Client: The target is a thiamine-binding protein domain-containing protein from Deferribacterales.

Target sequence: MSAMVFFSATPIGKEESVSKYVARVVKKIKESGFNWQLTPMGTIVEGENLKEVLNVVADAVEELKDCNRISISIKIDYRRDRKSGLDKKVESVMSKIEK

Starting minibinder: GKSEEEKERELEEAVRKMEEAIENGASEEEIKALMKEVMEKAGYMAFQALFYLEKKYPKYAKVFYEAAREFFKEKGMKEDLEFLEELMS

Where does the binder sit?

Consultant: On a site combining a target helix, including S19, K20, A23 and V26, with neighboring strands and a loop bearing P40 and M41. The structures and all effects on binding are computed, not measured. Each design mutates the baseline, meaning the best binder so far, and is compared with it.

Client: What does E8M+Y52T do, in helices 1 and 3?

Consultant: It is predicted to bind much more weakly. Binder E8 originally rests against target M41, and Y52 covers target L38, T39 and P40. The variant has no reliable placement. Threonine is probably too small to replace the ring, though either mutation could be responsible.

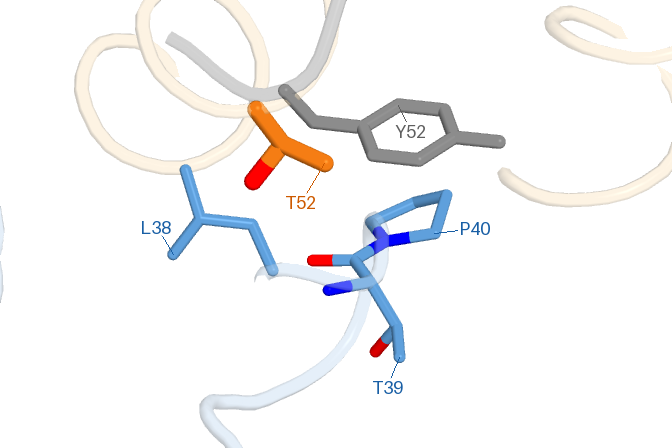
Binder Y52T beside target L38, T39 and P40, with the old side chain gray, the new one orange and target residues blue. Throughout, dashed lines are the polar contacts of just the one model drawn; the text goes by what most predictions agree on, which may be fewer bonds.

Client: And F47D+Q48R+M77R?

Consultant: Predicted binding is far weaker, with no dependable pose. In helix 3, F47 lies against target S19, K20 and A23, while Q48 hydrogen-bonds to target T43 and the backbone of T39 and G42. Charged replacements plausibly suit neither role. Binder M77, in a loop, has no lasting contact to lose.

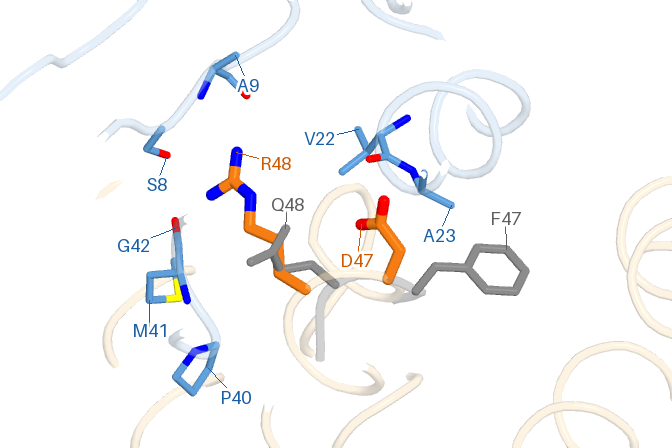
Binder Q48R and F47D near target V22, A23, P40, M41 and G42.

Client: What about V15Q in helix 1?

Consultant: This design is expected to bind much more weakly. Valine meets target P40, and with glutamine the binder's position becomes uncertain. A compact nonpolar group probably fits beside that proline better than a longer amide.

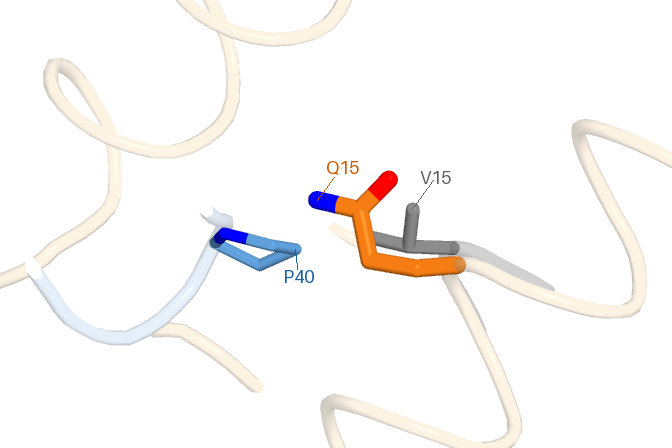
Binder V15Q next to target P40.

Client: How does Y52V fare?

Consultant: Much weaker binding is predicted, without a trustworthy pose. Valine is hydrophobic but presumably cannot span target L38, T39 and P40 as tyrosine does.

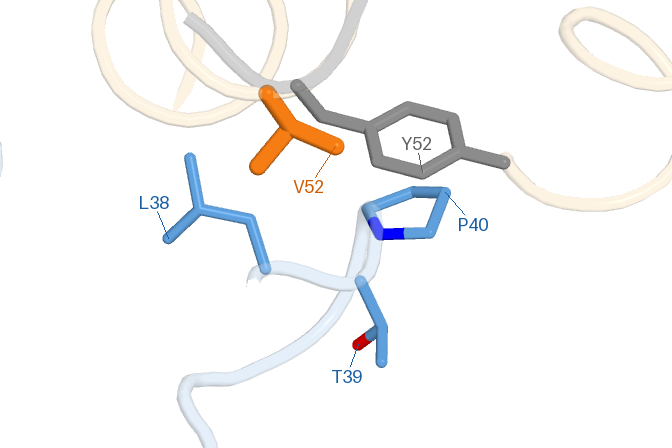
Binder Y52V with target L38, T39 and P40.

Client: And E79L, in helix 5?

Consultant: It is modelled as binding far more weakly. Glutamate forms a salt bridge with target K20, which leucine cannot do. No clear arrangement emerges, but the missing charge is a likely cause.

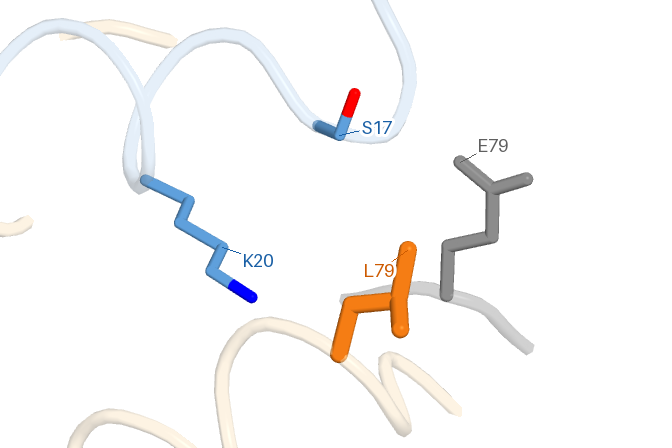
Binder E79L near target S17 and K20.

Client: What happens with E12G+K55D?

Consultant: It is predicted to bind much more tightly and becomes the baseline. Binder E12 in helix 1 leans on target M41, and K55 in helix 3 on target W36; their replacements only graze those partners. Reduced contact does not explain the gain, and neither mutation can be credited alone.

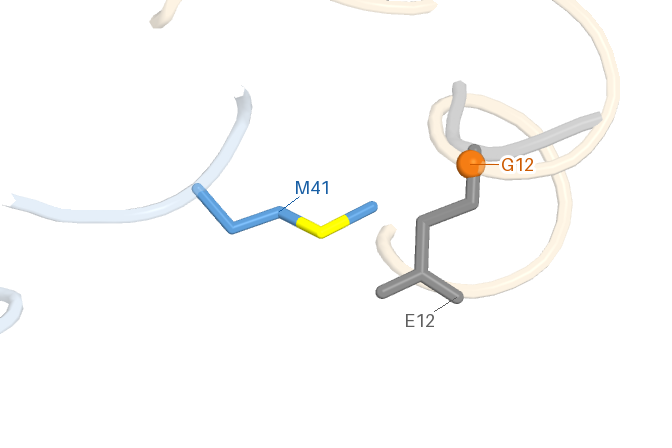
Binder E12G beside target M41.

Client: From there, what about A49L+D55E+F83V?

Consultant: Tighter binding is predicted, so all three carry forward. In helix 3, L49 rests on target P40 and E55 on target W36, which their shorter predecessors hardly reach. In helix 5, V83 gives up most of phenylalanine's contact with target K20 and A23.

Elsewhere, binder Y44 gains a hydrogen bond to target A9's backbone and contact with S19, and binder F47 reaches target V22. Binder E4, V15 and M45 lose their contacts with target T10, P40 and M41, respectively. The benefit may come from this overall resettling.

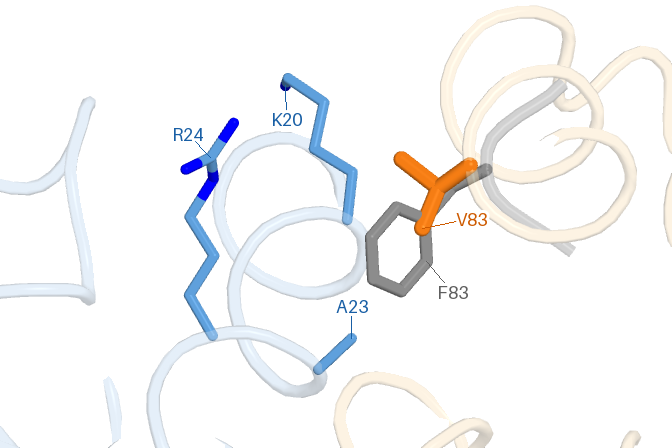
Binder F83V with target K20, A23 and R24.

Client: What does E79N do?

Consultant: It greatly weakens predicted binding. Asparagine still touches target K20, but the salt bridge is gone. Binder Y44 also loses its bond to target A9, and binder F47 and D80 their packing against target V22 and S19, although binder M45 regains target M41. Together with E79L, this suggests that the charge matters and polarity alone is insufficient.

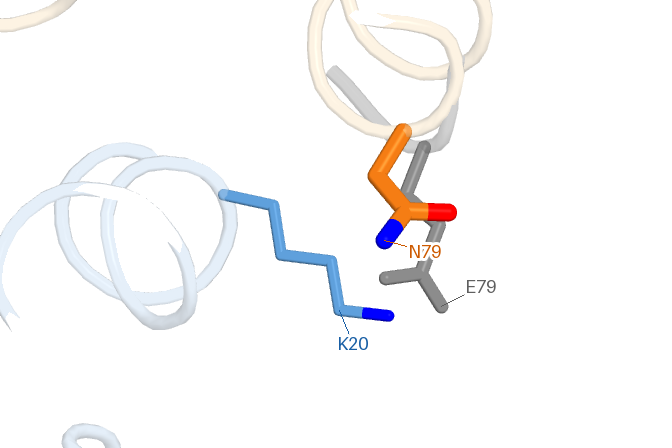
Binder E79N next to target K20.

Client: And Y44N+E55Q?

Consultant: The pair is expected to bind far more weakly and cannot be placed reliably. From a binder loop, Y44 hydrogen-bonds to target A9 and T10 and lies across T10, P11, E15 and S19. Asparagine probably cannot cover that surface, though neutralizing binder E55 beside target W36 may also contribute.

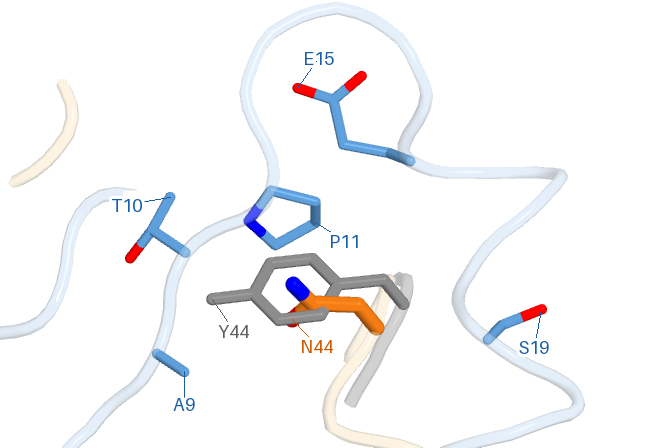
Binder Y44N among target A9, T10, P11, E15 and S19.

Client: How about E4W+E8F+R16E, all in helix 1?

Consultant: Computed binding is much weaker. Binder W4 gains contact with target E15, F8 keeps glutamate's contact with target M41, and position 16 has no steady partner either way. Binder M45 and F47 add packing, but Y44 loses its bond to target A9, and D80 its packing against target S19. The bulky rings may shift the binder away from more useful interactions.

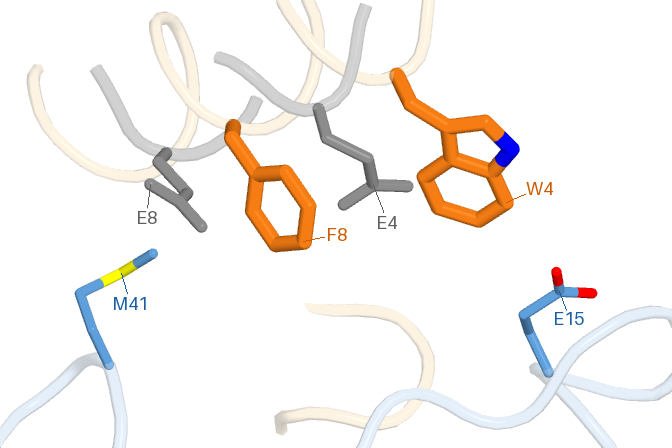
Binder E4W and E8F with target E15 and M41.

Client: What about L49E?

Consultant: That design is predicted to bind more tightly and is the new baseline. Like leucine, glutamate lies against target P40, perhaps using its methylene groups while its charge stays in water. Binder V15 also returns to that proline. The gain comes despite binder E4 approaching the similarly charged target E15.

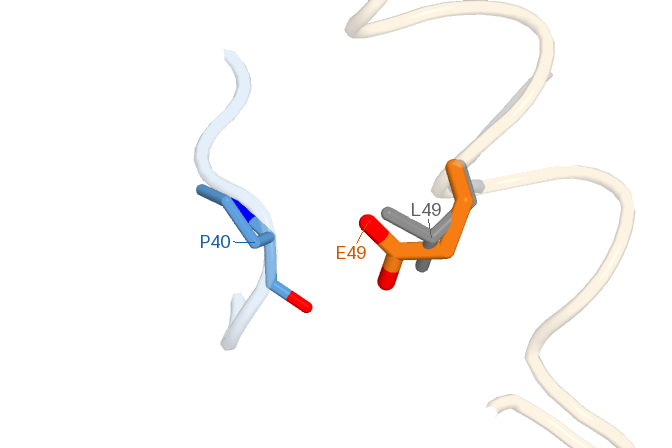
Binder L49E beside target P40.

Client: And E4D+F51L?

Consultant: The prediction is much weaker binding, with no settled pose. Binder F51 in helix 3 covers target A23 and V26, a nonpolar patch that leucine may fill less well. D4 shortens the acid near target E15 without removing its charge. The two effects cannot be separated.

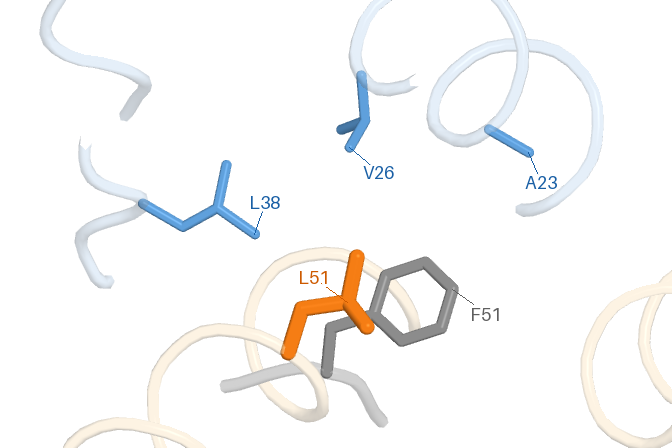
Binder F51L with target A23, V26 and L38.

Client: What comes of V15N+F47L+V83M?

Consultant: It is predicted to bind far more weakly, and its placement is uncertain. Binder V15 turns polar where it meets target P40, recalling V15Q, and F47 loses the ring that lies on target V22 and A23. Either could hurt, as could lengthening binder V83, which only brushes target K20 and A23.

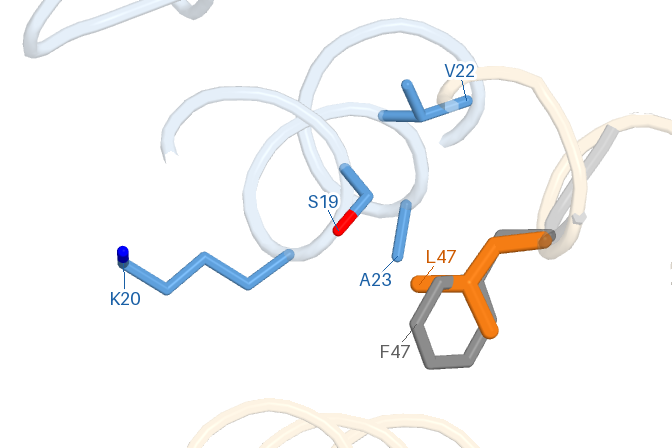
Binder F47L near target S19, K20, V22 and A23.

Client: How does F47V+Y52W compare?

Consultant: Modelled binding is much weaker, with no convincing arrangement. Valine may fall short of target V22 and A23, while tryptophan may be too bulky for tyrosine's place over target L38, T39 and P40. Neither is tested alone.

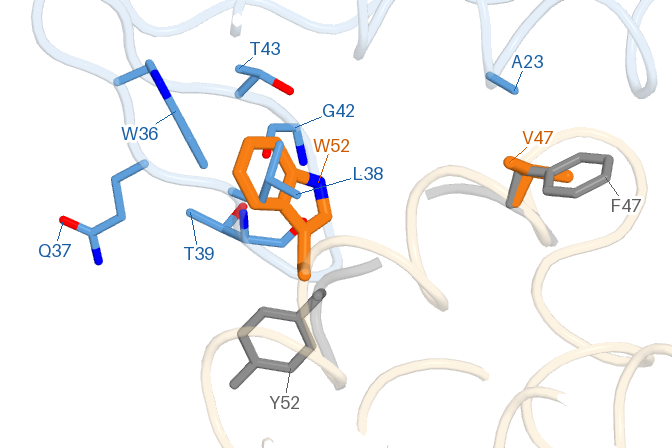
Binder Y52W and F47V with target A23, W36, L38 and T39.

Client: And E4R+L11Y, in helix 1?

Consultant: Together they are expected to bind much more weakly. Binder R4 trades the like-charge approach to target E15 for a hydrogen bond to target S8, which looks helpful. However, binder position 11 moves from target M41 to P40, and binder V15 loses that proline. Tyrosine may be crowding out the valine.

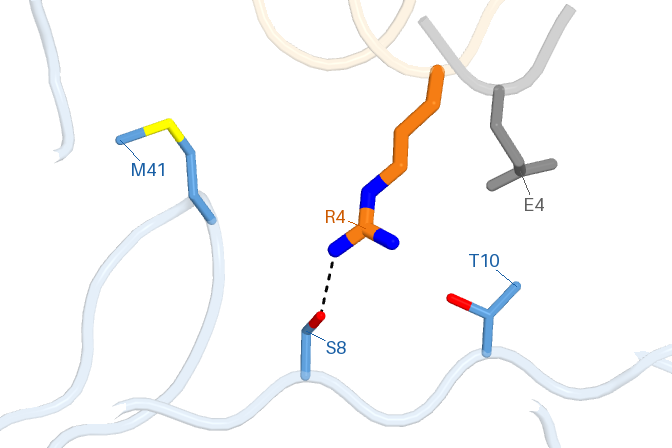
Binder E4R near target S8, T10 and M41.

Client: What about K7L+Y52R?

Consultant: Far weaker binding is predicted, and no reliable pose results. Leucine cannot keep the salt bridge from K7 in helix 1 to target E15. Arginine replaces the ring over target L38, T39 and P40 with a flexible, charged chain. Both changes are plausibly costly.

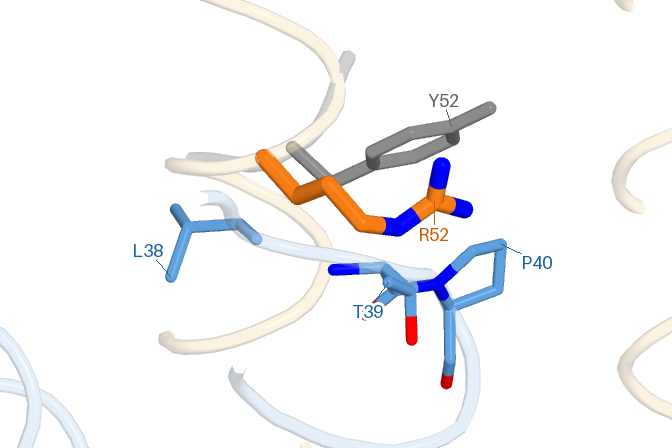
Binder Y52R with target L38, T39 and P40.

Client: Which design is best overall?

Consultant: The baseline reached with L49E. It carries E12G+A49E+K55E+F83V relative to the start and is predicted to bind much more tightly, with a confidently modelled interface.

Its sequence: GKSEEEKERELGEAVRKMEEAIENGASEEEIKALMKEVMEKAGYMAFQELFYLEEKYPKYAKVFYEAAREFFKEKGMKEDLEVLEELMS

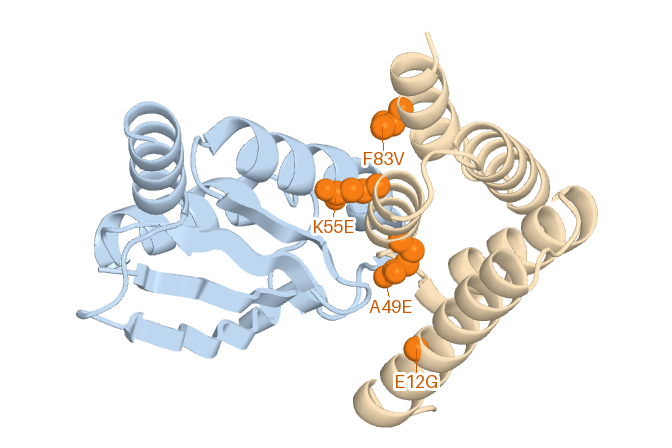
The whole final complex, with the target pale blue, the binder pale orange and side chains that differ from the start as orange spheres.

Client: So what does this target want from a binder?

Consultant: The predictions favor aromatic coverage: binder Y44 across target T10 and P11, F47 and F51 along the target helix at V22, A23 and V26, and Y52 over target L38 to P40. Only Y52 has support from a single mutation. Around target P40 and M41, they favor nonpolar binder L11 and V15, with glutamate preferred over leucine at 49.

The favored polar contacts are binder E79's salt bridge to target K20, which has the clearest support, K7's to target E15, and hydrogen bonds from binder Q48 and D80 to target backbone and hydroxyl groups.

They argue against neutralizing binder E79, making V15 polar or shrinking Y52. Less certainly, since those mutations come in groups, they also disfavor trimming the rings at 44, 47 and 51 or adding bulky ones to helix 1.